# Side-chain substitutions in a minibinder against a clostridial CASTOR ACT domain protein

The site on this CASTOR ACT domain-containing protein from Clostridia posed a mixed chemical problem. An exposed strand edge called for backbone hydrogen bonds, the neighbouring helix and sheet offered nonpolar surface, and acidic loops lay along the rim. The 73-residue starting binder paired its first strand with that edge and set its third strand and its helix against the target's helical face.

Target sequence: MVLEWLDGEFAVAKWTRDRKIEELGCFSFWSRTDQELSLVCPKDCLPEDAEKQEGGWAGFRVVGQMDFTLVGILAKISGSLAEKKISIFAISTFDTDYVFIKENDANAAQKALESMDFDFIKK

Starting binder sequence: SKKIESIDVTEHYYSANGKTIGNISLSIKLKDGRIFIFVLKYGPYADLSLEELKKLFEPYADEVVERYIKAFN

Computed backbone of the complex, before any changes:
Amino acid sequence: MVLEWLDGEFAVAKWTRDRKIEELGCFSFWSRTDQELSLVCPKDCLPEDAEKQEGGWAGFRVVGQMDFTLVGILAKISGSLAEKKISIFAISTFDTDYVFIKENDANAAQKALESMDFDFIKK
Amino acid sequence: SKKIESIDVTEHYYSANGKTIGNISLSIKLKDGRIFIFVLKYGPYADLSLEELKKLFEPYADEVVERYIKAFN
């Protein structure tokens, strides 16, 4: 199974849930719960009005069109990283899953997943 | 349940080719760290709050997880 590192540094930001979602012209994943609105995006795209923010995230995605098996693949990835005590944030789109980890954990995460038959590429 | 740590329902919005796409996701995190995410179509659930959606799906979470564990193995 092939995983692809996303280019560049990502940040996570949060607001109260009432803030409007906006187009950033880059990768952006907005999540709204009953408590808050959050955003994952490249650090350079981060809106200036974030109530809280945290940089230093690296991201990767599952490569290929894997319909119903993506749920099982994410469970395997997240379980393997949890066994190594690596914290993640996972995002699903209609097309694939994205996983974000702290940059300091990126090398350990790659080794753990390569031992589980995942192969990393960089586009 | 015994295996499940958390169940969350979240509205997601992401950009694809200059368009904002919205969906609802059901996220089930197990105590061993495995995460299952199910992307739901927003339309059928538009009249329900996120809390109402969570309560709608909570009773079925164990069954759904077990079916996926069985099918993936």
């Amino acid at each position: 199974m092939v995983l692809e590192w996303l280019d560049g540094e990502f940040a996570v930001a949060k607001w109260t849930r009432d803030r409007k979602i906006e187009e950033l012209g880059c990768f952006s994943f907005w999540s709204r719960t009953d408590q808050e609105l959050s955003l994952v995006c490249p650090k350079d795209c981060l809106p200036e009005d974030a109530e809280k923010q945290e940089g230093g995230w690296a991201g990767f995605r599952v490569v290929g069109q894997m319909d119903f098996t993506l749920v099982g693949i994410l469970a395997k990835i997240s379980g393997s990283l949890a066994e190594k005590k690596i914290s993640i944030f996972a995002i699903s789109t209609f097309d694939t899953d994205y996983v974000f980890i702290k940059e300091n954990d990126a090398n350990a995460a790659q080794k753990a997943l390569e031992s589980m038959d995942f192969d990393f590429i960089k586009k | 349940s015994k295996k499940i740590e958390s169940i969350d329902v979240t509205e997601h919005y992401y950009s694809a080719n200059g368009k904002t796409i919205g969906n609802i996701s059901l996220s089930i995190k197990l105590k061993d760290g495995r995460i299952f995410i199910f992307v739901l179509k927003y339309g059928p659930y538009a009249d329900l709050s996120l809390e109402e959606l969570k309560k709608l799906f909570e009773p079925y979470a164990d069954e759904v997880v077990e079916r996926y564990i069985k099918a993936f193995n």

All structures and effects were computed, not measured, with each effect judged by comparing predicted interfaces. Each step was made on the best design so far and compared with it.

## 1. Gly18Leu

Gly18Leu: predicted binding deteriorated relative to the starting design, which was retained. Binder Gly18 lay in a loop without steady target contact, and the variant could not be placed reliably. Glycine may have allowed a turn geometry that leucine resists.

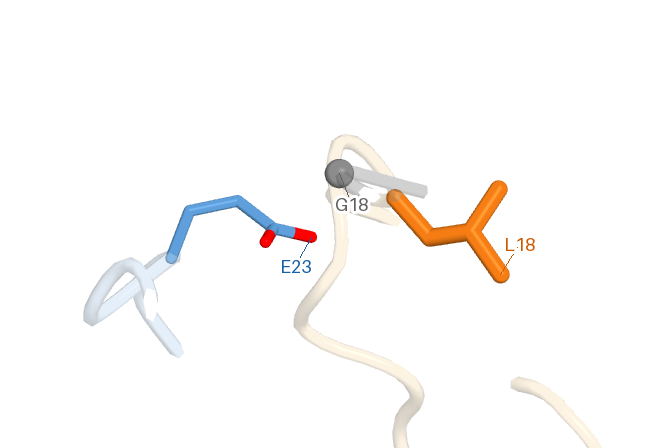
Gly18Leu near target Glu23, with the variant laid onto the earlier pose (old side chain gray, new side chain orange, target residues blue). These views use one predicted model apiece and draw its polar contacts as dashes; the discussion ignores those that don't recur across predictions.

## 2. His12Asn + Ser15Asn

Predicted binding after His12Asn + Ser15Asn was much stronger, and both substitutions were carried forward. On the binder's first strand, Asn12 preserved the histidine's packing against target Phe29 and hydrogen bond to target Ser31. Position 15 exchanged a hydrogen bond to target Glu23 for backbone pairing with target Ser28.

Elsewhere, binder Asn23 gained a hydrogen bond to the backbone of target Ser92, while binder Thr10 and Gly33 lost interactions with target Ser31 and Ser78, respectively. Longer strand pairing was a plausible source of the gain, although neither substitution was tested alone.

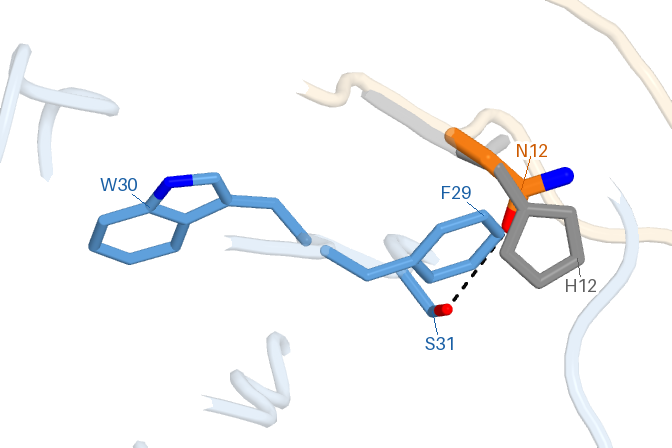
His12Asn with target Phe29, Trp30 and Ser31.

## 3. Thr10Lys + Lys41Leu + Tyr68Leu

All told, the Thr10Lys + Lys41Leu + Tyr68Leu variant was predicted to bind far more weakly and was discarded. Binder Thr10 had rested against target Thr33, and Tyr68, in the binder helix, against target Phe68 and Val71. Binder Lys41, in a loop, had no steady partner. No dependable complex emerged, so loss of the aromatic ring remained only one possible cause.

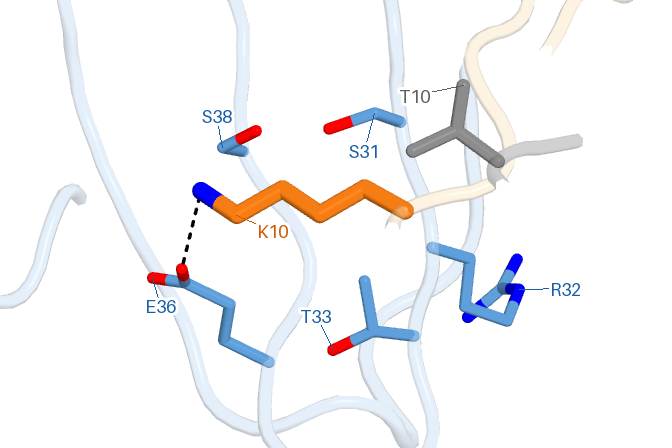
Thr10Lys with target Ser31, Arg32, Thr33, Glu36 and Ser38.

## 4. Ile35Tyr + Ala71Leu

Predicted affinity following Ile35Tyr + Ala71Leu decreased sharply, and the pair was dropped. On the binder's third strand, Tyr35 kept the isoleucine's backbone hydrogen bonds to target Ala75 and Ser78 and its packing against Ser78 and Ile88, while also reaching target Leu74. Leu71, in the binder helix, newly met target Phe68.

Binder Asn23, however, lost its hydrogen bond to target Ser92. The added bulk may have shifted the binder, but the contacts did not explain so large a decline.

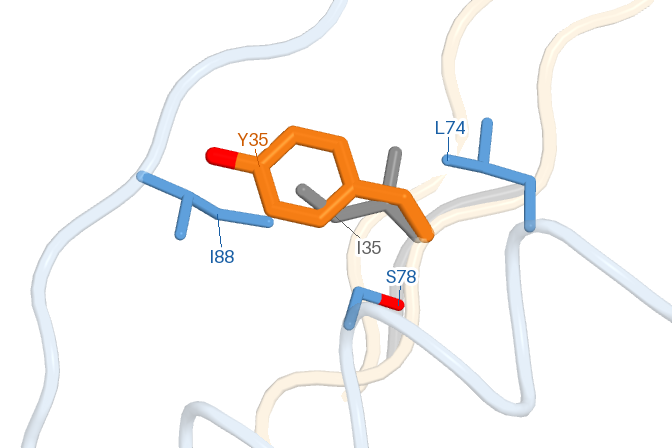
Ile35Tyr with target Leu74, Ser78 and Ile88.

## 5. Ile35Val + Tyr68Gly

Ile35Val + Tyr68Gly: modelled binding deteriorated, and the best design so far stood. Binder Val35 kept the backbone hydrogen bonds but no longer reached target Ile88. Binder Gly68 only grazed target Val71 and Gly72, whereas tyrosine had covered Phe68 and Val71. Binder Ala16 gained contact with target Tyr98, and the bond from binder Asn23 to target Ser92 was again absent. Thinner nonpolar packing probably contributed to the loss.

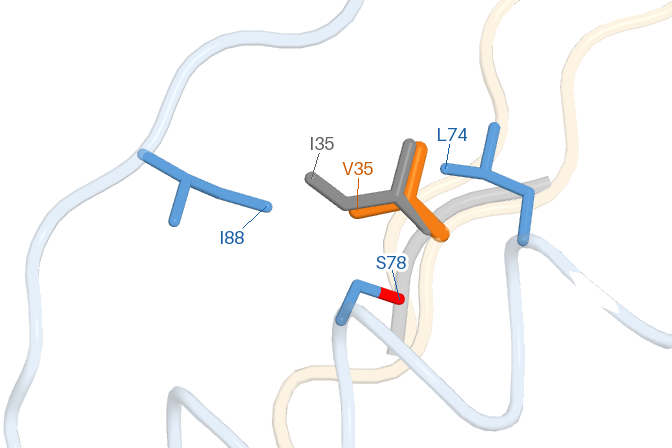
Ile35Val with target Leu74, Ser78 and Ile88.

## 6. Ile37Val + Phe72Leu

Binding after Ile37Val + Phe72Leu was computed to be weaker, so neither was kept. Val37, on the binder's third strand, retained target Leu74 and Ser92 but lost Ala90. Leu72, in the binder helix, retained target Gly72 but lost Thr69. Binder Asn23 also released target Ser92. Both replacements were still hydrophobic, suggesting that reach and shape mattered as well.

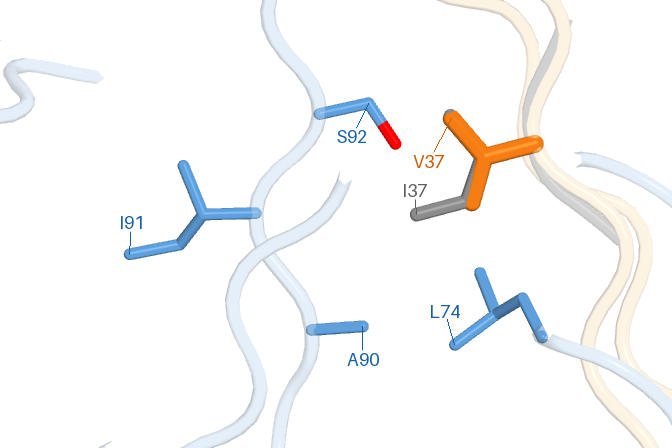
Ile37Val with target Leu74, Ala90, Ile91 and Ser92.

## 7. Glu11Asp + Ile35Gly + Phe72Leu

Overall, the Glu11Asp + Ile35Gly + Phe72Leu variant was expected to bind much more weakly and was set aside. Its position on the target was uncertain. Binder Glu11 had paired with target Arg32 through the backbone, Ile35 had packed against target Ser78 and Ile88, and Phe72 against target Thr69 and Gly72. Aspartate and glycine both favor strands less than the residues they replaced, which may have compounded the loss of packing.

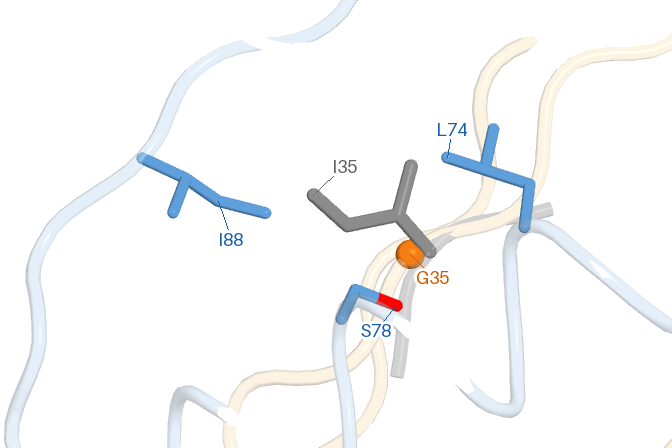
Ile35Gly with target Leu74, Ser78 and Ile88, the variant laid onto the earlier pose.

## 8. Ala16Ile

Modelled affinity following Ala16Ile increased, and the variant became the best design so far. Ala16, at the end of the binder's first strand, had made no steady contact, whereas isoleucine packed against target Phe27 and Tyr98. This single substitution suggested that a branched, strand-favoring side chain could use an aromatic patch that alanine left mostly uncovered.

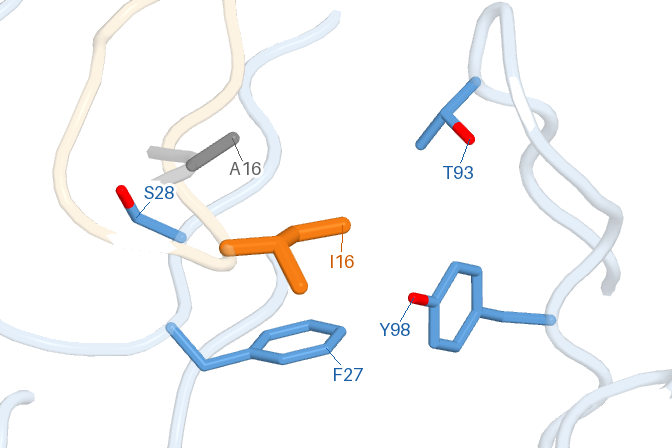
Ala16Ile with target Phe27, Ser28, Thr93 and Tyr98, the old binder laid onto the new pose.

## 9. Arg34Lys

Arg34Lys: predicted binding held roughly steady, and the substitution was not adopted at this step. Either residue, on the binder's third strand, packed against target Ala75. The contact probably relied on the aliphatic stem that arginine and lysine share.

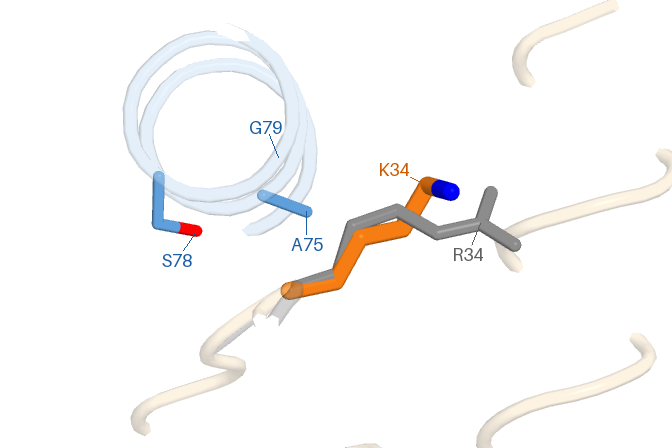
Arg34Lys with target Ala75, Ser78 and Gly79.

## 10. Asn17Asp + Thr20Ser + Arg34Lys

Computed binding after Asn17Asp + Thr20Ser + Arg34Lys was stronger, and all three were carried forward. Binder Asp17, in a loop, brushed target Tyr98, where asparagine had made no steady contact. Ser20, on the binder's second strand, gave up the threonine's hydrogen bond to target Glu23 and remained only marginally in touch. Binder Lys34 still lay against target Ala75.

An unfavorable approach between binder Glu51 and target Asp34 also disappeared, which may have helped. Because Arg34Lys alone had been neutral, the gain probably involved one or both of the other substitutions, but their own contacts did not account for it.

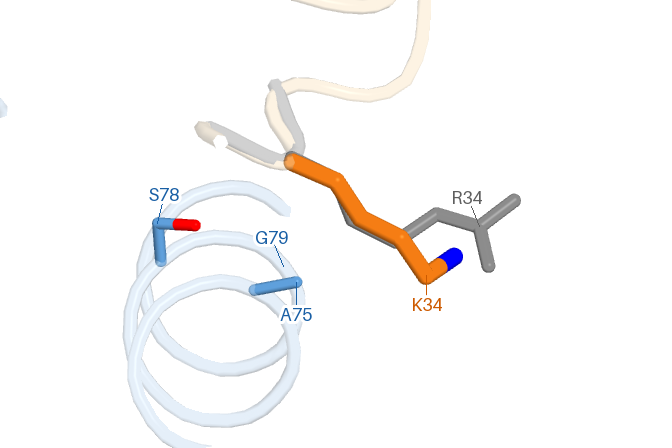
Arg34Lys with target Ala75, Ser78 and Gly79.

## 11. Tyr13Ala + Tyr14Lys

Taken as a whole, the Tyr13Ala + Tyr14Lys variant was predicted to bind far more weakly, with no reliable binding geometry, and was discarded. Binder Tyr13 had packed against target Ile21 and Glu23, hydrogen-bonded to Glu23 and paired with the Trp30 backbone. Binder Tyr14 had packed against target Phe29 and Thr93 and hydrogen-bonded to the Phe94 backbone. Removing both rings and their hydroxyls probably left the paired strand poorly anchored.

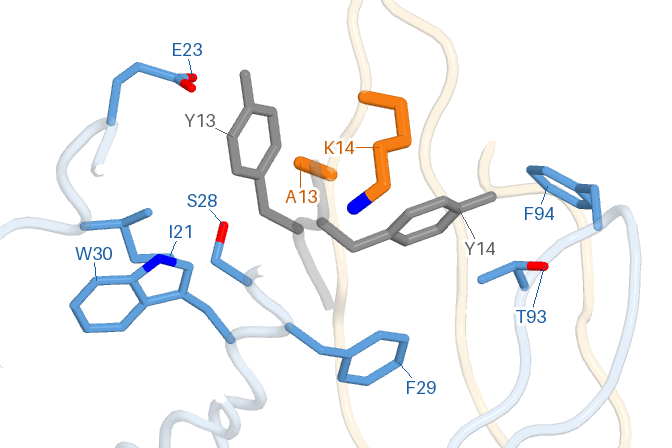
Tyr13Ala + Tyr14Lys with target Ile21, Glu23, Phe29, Trp30, Thr93 and Phe94, the variant laid onto the earlier pose.

## 12. Tyr14Trp + Leu40Asn

Expected affinity following Tyr14Trp + Leu40Asn fell steeply, and the best design so far was unchanged. The variant could not be positioned with confidence. Tryptophan kept binder position 14 aromatic but lacked the hydroxyl suited to the backbone of target Phe94. Leu40, on the binder's third strand, had only skimmed Phe94, so a polar replacement there may instead have disturbed the binder's own fold.

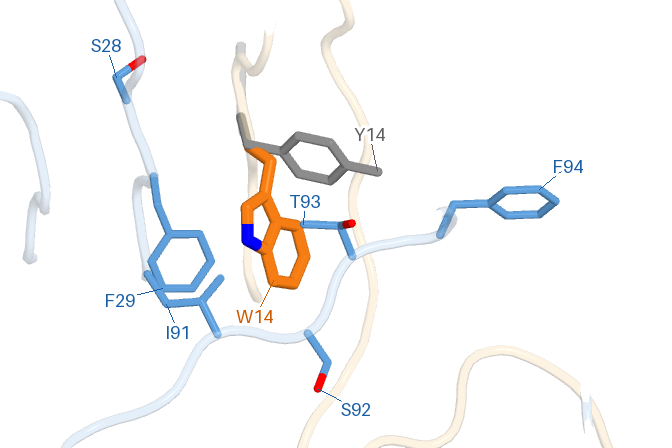
Tyr14Trp with target Phe29, Ser92, Thr93 and Phe94.

## 13. Tyr14Glu + Ile35Met + Ile37Val

Tyr14Glu + Ile35Met + Ile37Val: predicted binding deteriorated greatly, and none was retained. No credible complex was obtained. Glutamate put a charge where binder Tyr14 had packed against target Phe29 and Thr93, while the other substitutions altered the isoleucines facing target Ile88 and Ala90. Every variant lacking Tyr14 had fared poorly, although always with accompanying changes.

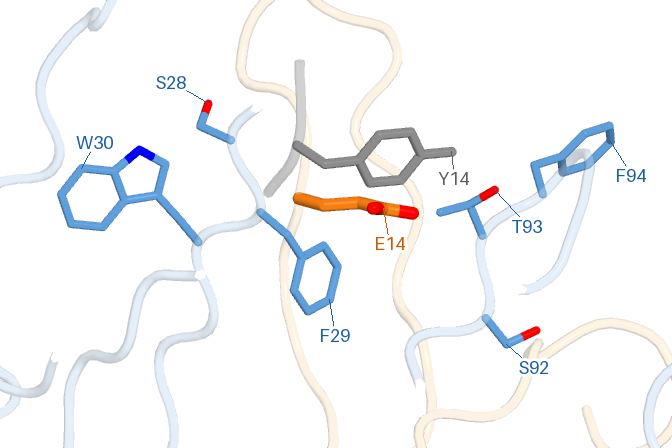
Tyr14Glu with target Phe29, Ser92, Thr93 and Phe94.

## 14. Ile16Val + Lys19Ala

Modelled binding after Ile16Val + Lys19Ala was weaker, and the pair was dropped. Binder Val16 still met target Phe27 and Tyr98 and added Thr93. Ala19, on the binder's second strand, lost the lysine's salt bridge to target Asp95, and binder Asp17 now lay close to that same acid. Binder Asn15 also lost a hydrogen bond to target Glu23 that it had acquired since step 2. With the packing preserved, poorer electrostatics seemed the likelier cause.

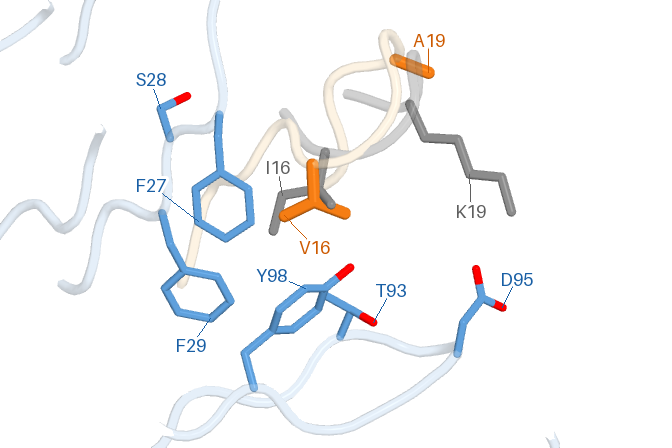
Ile16Val + Lys19Ala with target Phe27, Thr93, Asp95 and Tyr98.

## 15. Gly33Leu + Tyr68Lys

All told, the Gly33Leu + Tyr68Lys variant was computed to bind much more weakly and was set aside without a trustworthy placement. Binder Gly33 had lain lightly against Ser78, Gly79 and Ala82 of the target helix, where leucine may have lacked room. Lysine at binder position 68 removed the ring that had met target Phe68 and Val71, a loss shared with the weaker variants of steps 3 and 5.

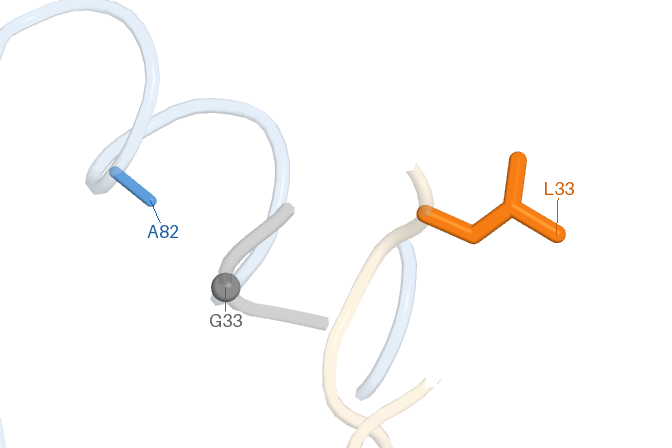
Gly33Leu with target Ala82, the variant laid onto the earlier pose.

## 16. Asn12Ser + Tyr13Phe

Predicted affinity following Asn12Ser + Tyr13Phe decreased markedly, the binding geometry became uncertain, and neither substitution was kept. Serine may have been too short to reproduce the contacts of binder Asn12 with target Phe29 and Ser31. Phenylalanine lacked the hydroxyl with which binder Tyr13 presumably bonded target Glu23. These modest changes could not be separated, but together they suggested that the paired strand needed precisely placed polar groups.

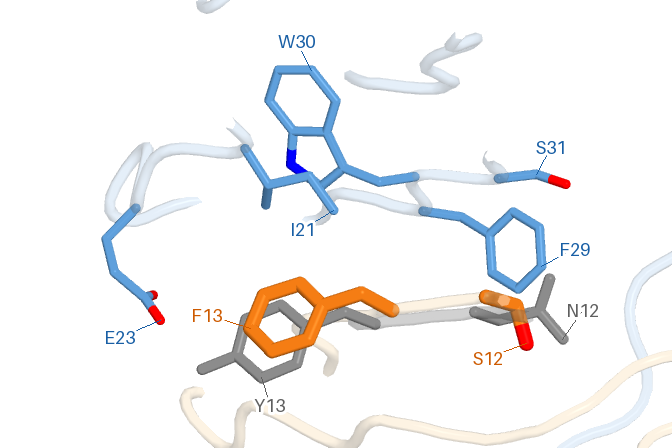
Asn12Ser + Tyr13Phe with target Ile21, Glu23, Phe29, Trp30 and Ser31.

## The final design and what the predictions favored

The best design overall came from step 10 and carried His12Asn + Ser15Asn + Ala16Ile + Asn17Asp + Thr20Ser + Arg34Lys. Its interface was modelled with confidence, and it was predicted to bind far more strongly than the starting design.

Final binder sequence: SKKIESIDVTENYYNIDGKSIGNISLSIKLKDGKIFIFVLKYGPYADLSLEELKKLFEPYADEVVERYIKAFN

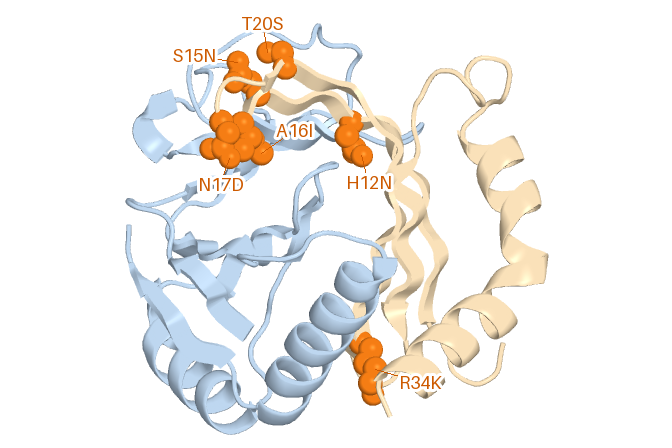
The whole final complex, with the target pale blue, the binder pale orange and side chains that differ from the start shown as orange spheres.

The predictions favored a binder strand paired through positions 11, 13 and 15 with target Arg32, Trp30 and Ser28. Along it, they favored asparagine at 12 and 15, tyrosine at 13 and 14 for both packing and hydrogen bonding, and a branched hydrophobic residue at 16 against target Phe27 and Tyr98. Nearby, binder Lys19 complemented target Asp95, and binder Ile21, Asn23, Val39 and Lys41 lay against target Phe94.

Toward the target helix and adjoining sheet, the preferred arrangement kept isoleucine at binder positions 35 and 37 and aromatic rings at 36, 38, 68 and 72, while position 34 accepted arginine or lysine. The predictions argued against replacing binder Gly18 or Gly33 with leucine, losing Tyr13, Tyr14 or the charge at 19, resizing Ile35, and trimming positions 37, 68 or 72. Most of these preferences rested on combined substitutions; only the benefit of Ala16Ile, the cost of Gly18Leu and the neutrality of Arg34Lys were seen in isolation.